Biochemist: The target is a phage-related protein from Nitrobacteraceae.

Target sequence: MWTYRCYDDGGSLNLWQRWYDATTTAQGSHSSVFDNLEGRDVWKKPYSDILDKKNKIIEIRLTDAAKIEWRVLGFYGTARREFIVVAICNHKQKVYDPADVKKTAVKRKKEIEANPKKALACVRPT

Starting binder: MKNYKLTKKELKELKKRLKEVDAEIDKNGSMTWDQYIEYQGIKALIAAHAGKLKPPYIKYAEEYLKQ

Co-folded model of the target and the binder:
């Protein structure tokens, strides 16, 4: 069983749930992708890839009903089958939006490594 | 995490293993949790030996050493 933590950006709702609630066109594909990934021990293509090889940042890929390519960025936790979500972005023709999201994800990973309280338990949005 | 010291041989072996794990991850385009913890844990041990370990990274080393 996969479990999750989410980077705490100070919001009343975690960043993953906020994105999910605001992005209704992605909800179906998000469910399909994560249902598939949660059935696996190793996350790999086509739904997952390594975004940053040096810092071991993982991206989860989905295309919504409006044809927007979304990326859920994170890394494995120190617990087995734990994934820690640090950022969500979209991606078009090799351009990320926000443009600096990879840098943000690495920074947030380092913050969580320095202070585990910077990631709070969260559940996969549904 | 306590002060951690490696012999010269152990350090050389860990640096070699780190490169091997990283190469396996790169070749596969994916990583298992075990590969991730091995990679991060070895980096933490090498940093601790060099006196560069920031205490928050000790958890990777601890998880790796539980093997």
């Amino acid at each position: 069983m996969w479990t999750y933590r989410c980077y705490d950006d100070g919001g009343s709702l975690n960043l993953w749930q906020r994105w999910y609630d605001a992005t209704t066109t992605a909800q179906g594909s998000h469910s399909s992708v994560f249902d598939n990934l949660e059935g696996r021990d190793v996350w790999k293509k086509p739904y997952s890839d390594i975004l940053d090889k040096k810092n071991k940042i993982i991206e989860i890929r989905l295309t919504d009903a409006a044809k927007i390519e979304w990326r859920v960025l994170g890394f494995y936790g120190t617990a087995r089958r734990e994934f820690i979500v640090v950022a969500i972005c979209n991606h078009k023709q090799k351009v990320y939006d926000p443009a600096d999201v990879k840098k943000t994800a690495v920074k947030r990973k380092k913050e969580i490594e320095a202070n585990p309280k910077k990631a709070l338990a969260c559940v996969r949005p549904t | 995490m306590k002060n951690y010291k490696l012999t010269k041989k152990e350090l050389k072996e860990l640096k070699k293993r780190l490169k091997e794990v990283d190469a396996e991850i790169d070749k596969n385009g994916s990583m298992t949790w075990d590969q991730y913890i091995e990679y991060q844990g070895i980096k933490a041990l090498i940093a601790a030996h060099a006196g560069k370990l920031k205490p928050p990274y000790i958890k990777y080393a601890e998880e790796y050493l539980k093997q």

Structural biologist: All structures and binding effects here are model predictions, so experiments could show something different.

Biochemist: The first trial mutates the binder with I25→V + M31→G + Y57→P. What happens?

Structural biologist: It ranks far worse, with no reliable placement on the target. Glycine removes the M31 side chain that lies against target K56 and I58, and proline may distort helix 3 where Y57 meets target E113. Valine trims only a marginal contact, though the effects can't be separated.

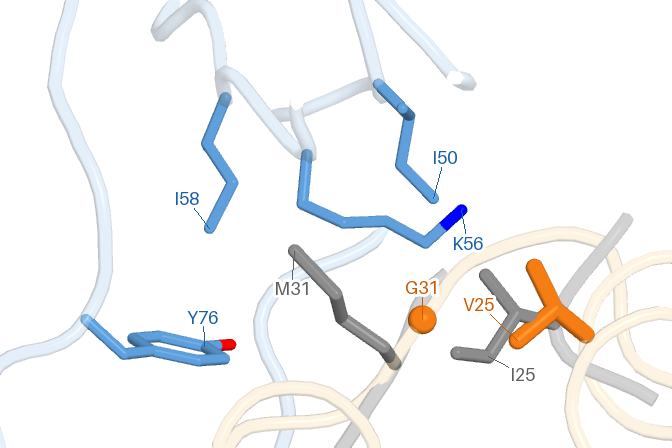
M31→G and I25→V overlaid on the parent pose near target I50, K56, I58 and Y76, with old side chains gray, new ones orange and target residues blue. Each close-up shows one of several predicted models, with close polar atoms joined by dashes; the text counts only contacts that most of the models share.

Biochemist: What about Y36→Q alone?

Structural biologist: Predicted affinity falls sharply, and the binding mode becomes uncertain. Y36, in binder helix 2, rests against target K56 and Y76 and hydrogen-bonds to target K109. Glutamine can hydrogen-bond too, but probably can't replace the ring's reach and broad surface.

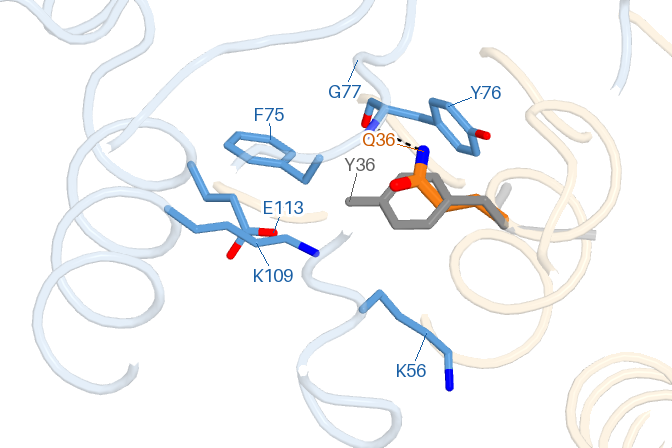
Y36→Q near target K56, Y76 and K109.

Biochemist: And K43→E, further along that helix?

Structural biologist: That ranks worse. The lysine only grazes target K54, while glutamate forms a salt bridge with target K56. However, binder D22 switches from target K56 to K53, and binder M31 and W33 lose contact with target I58 and T78, respectively. The new charge pair may cost more in packing than it returns.

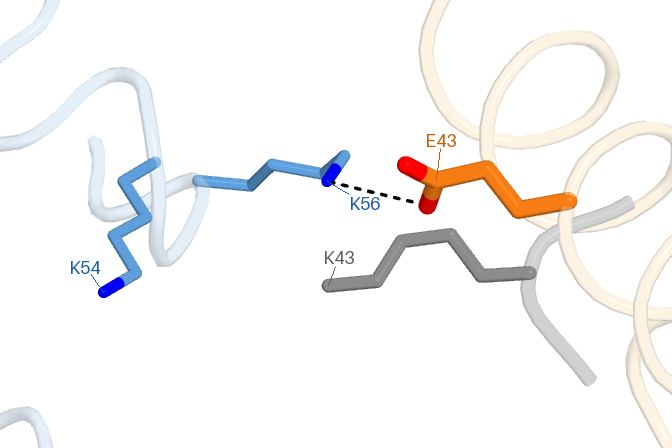
K43→E with target K54 and K56.

Biochemist: How does S30→A + D34→E + Q40→M + E63→K fare?

Structural biologist: The ranking hardly moves. Binder loop residue 30 still touches target K44, the longer acid at 34 keeps the salt bridge to target R80, and 40 and 63 remain peripheral. With the contacts largely preserved, the parent sequence stays.

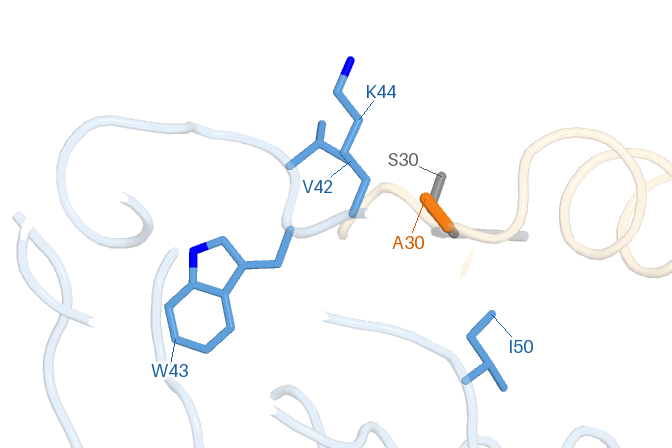
S30→A near target V42, W43 and K44.

Biochemist: And S30→A + D34→E + Q40→D + E63→Q?

Structural biologist: By the model, it is far less likely to bind. It differs from the previous trial only at 40 and 63. Binder D40 pairs with target K56, binder D22 again shifts to target K53, and binder Y60 loses its packing against target E113. As with E43, an added acid near that lysine may disturb the fit.

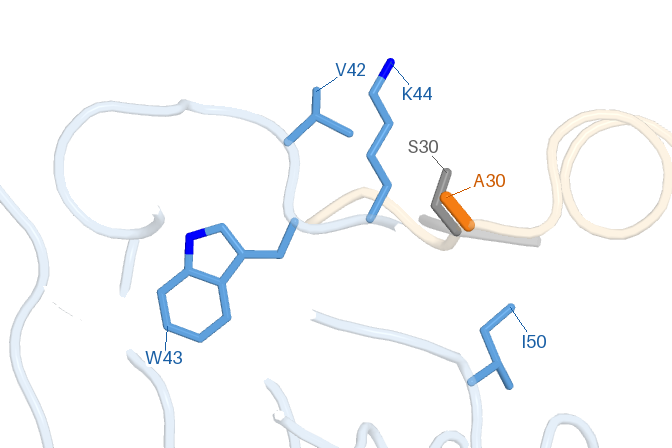
S30→A beside target K44 and I50.

Biochemist: What does Y36→F + K43→R + E62→K do?

Structural biologist: It ranks far worse and has no dependable pose. Phenylalanine keeps the ring but lacks the hydroxyl for bonding to target K109. The other mutations affect residues with little or no target contact, although E62→K adds positive charge to a binder facing a lysine-rich site.

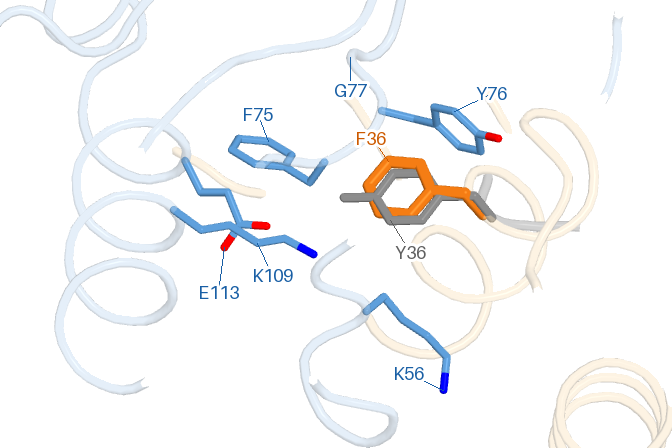
Y36→F overlaid on the parent pose near target K56, Y76 and K109.

Biochemist: Next is D22→S + M31→I + K43→I.

Structural biologist: Predicted affinity drops steeply, leaving the pose unresolved. Serine can't keep the salt bridge from binder helix 1 to target K56. Isoleucine at 31 is hydrophobic, but its branched shape may fit poorly where flexible methionine reaches target I58. No single mutation can be blamed.

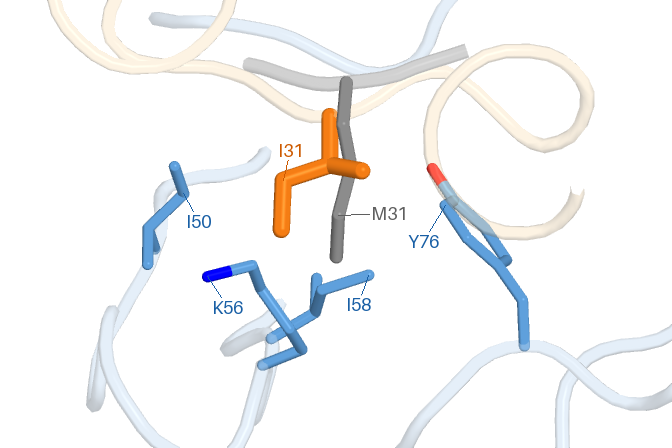
M31→I near target I50, K56, I58 and Y76.

Biochemist: What about M31→A + Y36→N + K43→E?

Structural biologist: This ranks far worse, with no convincing complex. Both large binder side chains that lie against target K56 shrink, presumably stripping away much of the packing. E43 is already unfavorable by itself.

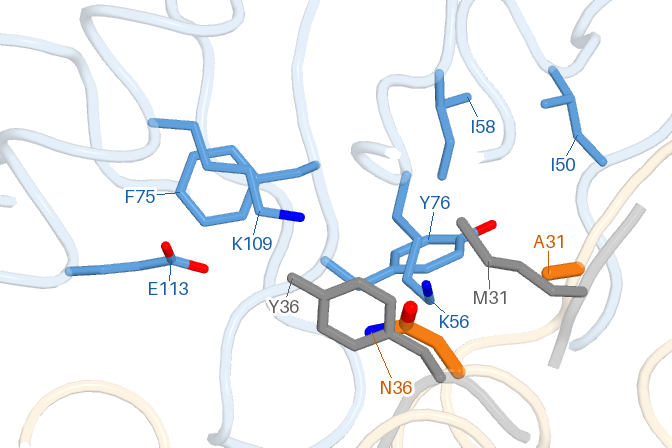
M31→A and Y36→N near target K56, I58, Y76 and K109.

Biochemist: And S30→A + Q40→F + K59→P?

Structural biologist: It ranks better and becomes the parent sequence. Where binder Q40 only brushes the target, phenylalanine lies against target N55 and K56, plausibly using the lysine's hydrocarbon stem. A30 keeps its contact with target K44, P59 largely withdraws from target T78, and binder Y36 gains a hydrogen bond to the backbone of target Y76. The credit belongs to the combination.

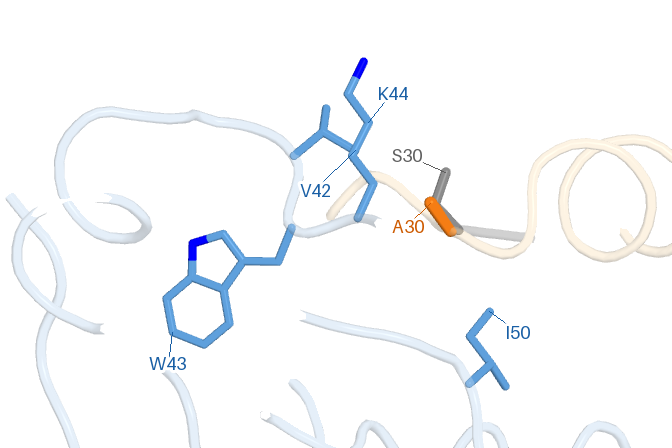
S30→A alongside target W43 and K44.

Biochemist: From there, what does P56→A do?

Structural biologist: Predicted affinity rises, so A56 is carried forward. In binder helix 3, the proline touches target E113 and A114, while alanine keeps only E113. The contacts don't explain the gain, but alanine may let the helix settle more comfortably.

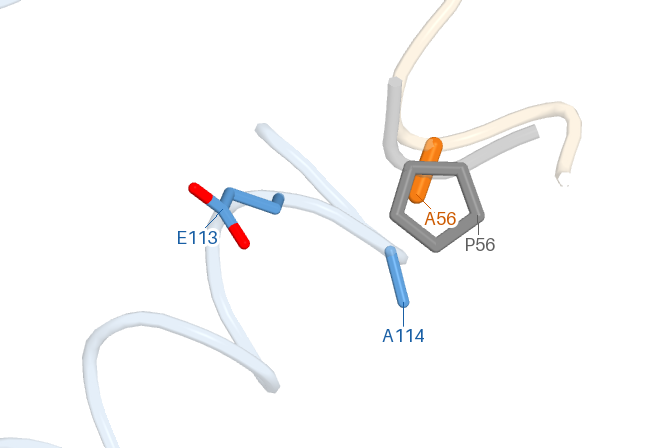
P56→A with target E113 and A114.

Biochemist: How about D22→E + Y36→K + A56→P?

Structural biologist: The binder ranks far worse and can't be placed with confidence. Lysine replaces the Y36 ring and would bring positive charge near target K56 and K109. Restoring proline also undoes the previous gain, while position 22 at least stays acidic.

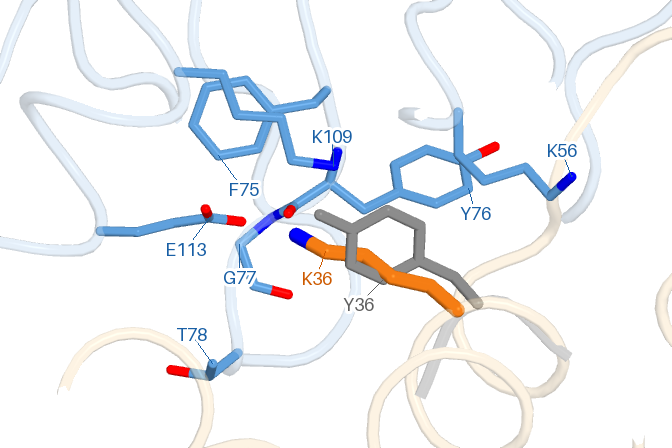
Y36→K overlaid on the parent pose near target K56, Y76 and K109.

Biochemist: What comes of D22→K + D34→E + P55→D + E63→Q?

Structural biologist: The model finds it more likely to bind, and all four mutations join the parent sequence. Binder E34 holds target R80, and binder W33 gains contact with target R81. Yet binder residues 22 and 26 lose their salt bridges to target K56 and K53, so those appear dispensable here. D55 makes no lasting contact and Q63 only skims target T78, leaving the source of the gain unclear.

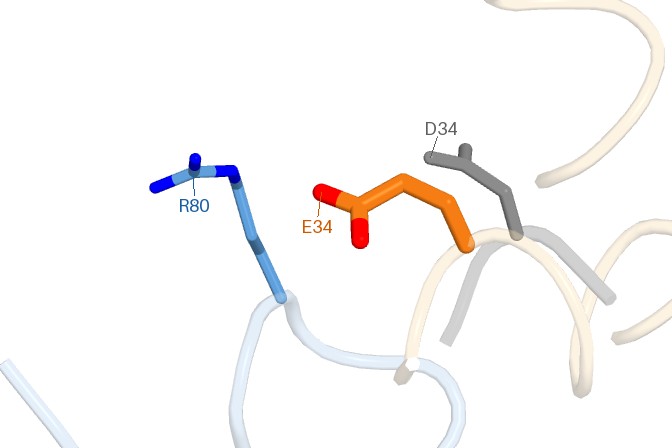
D34→E with target R80.

Biochemist: And I25→Q + A30→W + E34→D + A56→K?

Structural biologist: It ranks far worse despite new contacts. Binder Q25 trades packing on target K56 for a hydrogen bond to it and touches target I50, while W30 spreads across target V42 and K44. Binder residues 34 and 56 keep their partners. Burying a polar amide or accommodating a bulky loop residue may be costly, but the contacts show no clear cause.

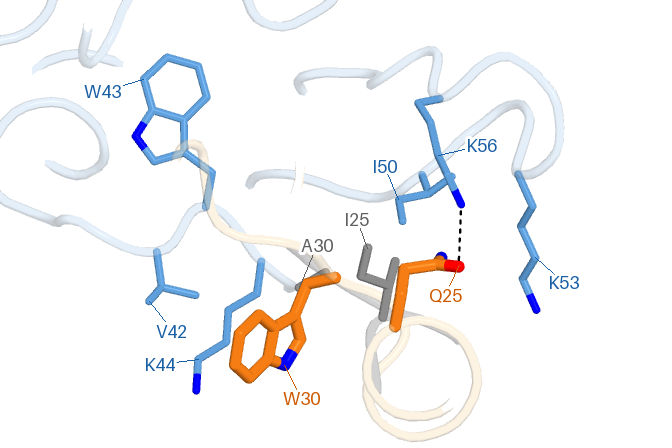
A30→W and I25→Q near target V42, K44, I50 and K56.

Biochemist: What happens with Y36→F + A50→S + Q63→E?

Structural biologist: Predicted affinity falls, though this time F36 retains a pose. Its ring sits against target K56, F75 and Y76, but the hydrogen bonds to target K109 and the Y76 backbone are gone. Since binder positions 50 and 63 have little or no contact, the missing hydroxyl is the likeliest explanation.

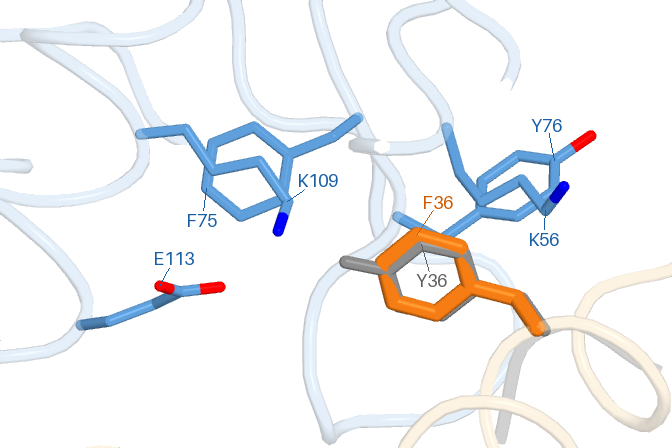
Y36→F near target K56, F75, Y76 and K109.

Biochemist: And N28→D + T32→S + F40→M + A50→N?

Structural biologist: The ranking is about level, so the parent sequence stands. Losing a methyl at binder 32 loosens contact with target V42, and M40 lets go of target N55 and K56, while 28 and 50 stay off the interface. Binder E34 gains a salt bridge to target R81, perhaps offsetting these and other lost contacts. F40 therefore seems replaceable.

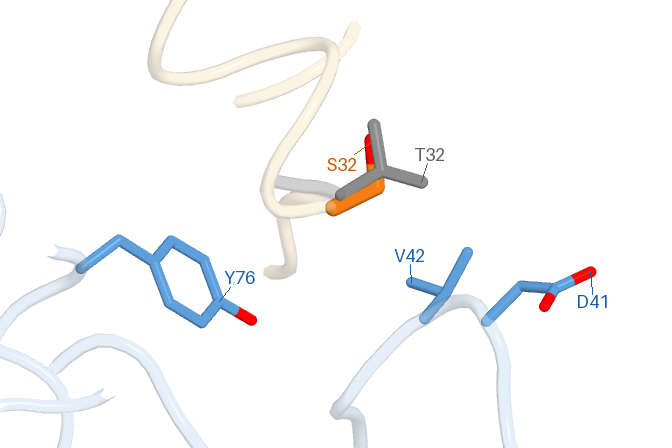
T32→S near target D41, V42 and Y76.

Biochemist: How does G29→I + M31→F + Y36→E + Y57→L do?

Structural biologist: It is much less likely to bind, by the model, and no pose is trustworthy. Glutamate removes the Y36 ring, isoleucine may strain the binder loop near target D49 and I50, and phenylalanine stiffens the side chain at 31. Leucine also replaces a ring touching target E113. Given the earlier trials, position 36 is the leading suspect.

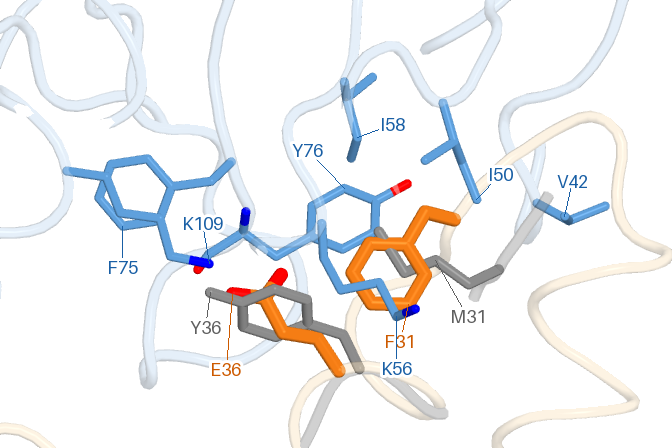
M31→F and Y36→E overlaid on the parent pose near target I50, K56, Y76 and K109.

Biochemist: What about D26→S + M31→F + E34→R + F40→M?

Structural biologist: That ranks worse. Binder F31 reaches the same target residues as methionine, I50, K56, I58 and Y76, but the backbone hydrogen bond to Y76 disappears. Arginine at 34 loses the salt bridge to target R80 and may repel it. S26 and M40 give up contacts too, and binder W33 leaves target R81, so several losses could contribute.

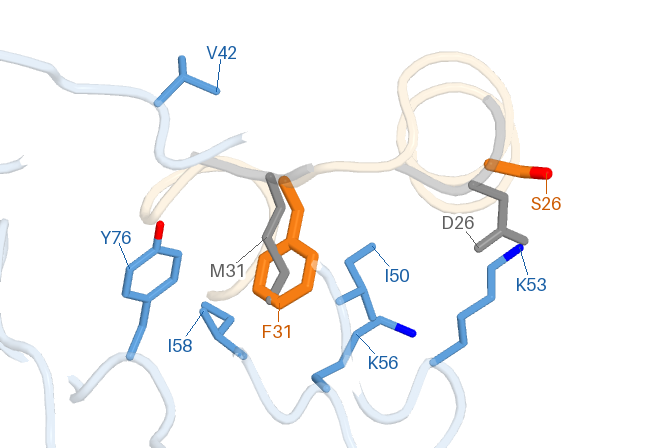
M31→F and D26→S near target I50, K53, K56, I58 and Y76.

Biochemist: Which design comes out on top?

Structural biologist: The one carrying D22→K + S30→A + D34→E + Q40→F + P55→D + P56→A + K59→P + E63→Q. It ranks far better than the start, with a confidently predicted interface.

Final binder: MKNYKLTKKELKELKKRLKEVKAEIDKNGAMTWEQYIEYFGIKALIAAHAGKLKDAYIPYAEQYLKQ

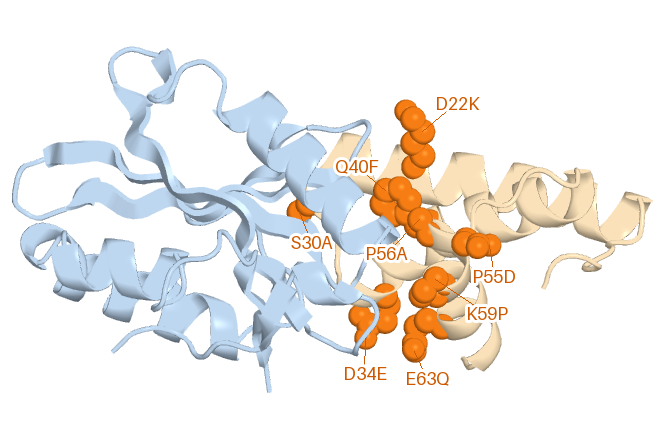
The final complex, with the target pale blue, the binder pale orange and side chains that differ from the start as orange spheres.

Biochemist: So what does this target want from a binder?

Structural biologist: The predictions favor hydrophobic and aromatic packing around target K56 and Y76, supported by hydrogen bonds. The clearest preference is tyrosine at binder 36, supplying a ring and a hydroxyl for target K109. Flexible methionine suits 31, with binder I25, Y39 and F40 also covering target K56. Binder W33 lies along target Y76 and T78 through R81 and bonds to that loop's backbone, though no trial replaces it. An acid at 34 pairs with target R80. In helix 3, alanine beats proline at 56, and Y57 and Y60 meet target E113.

The predictions argue against replacing Y36 or adding acids at 40 and 43 to catch target K56. With less certainty, since these come in combinations, they also disfavor small or branched residues at 31 and a positive charge at 34.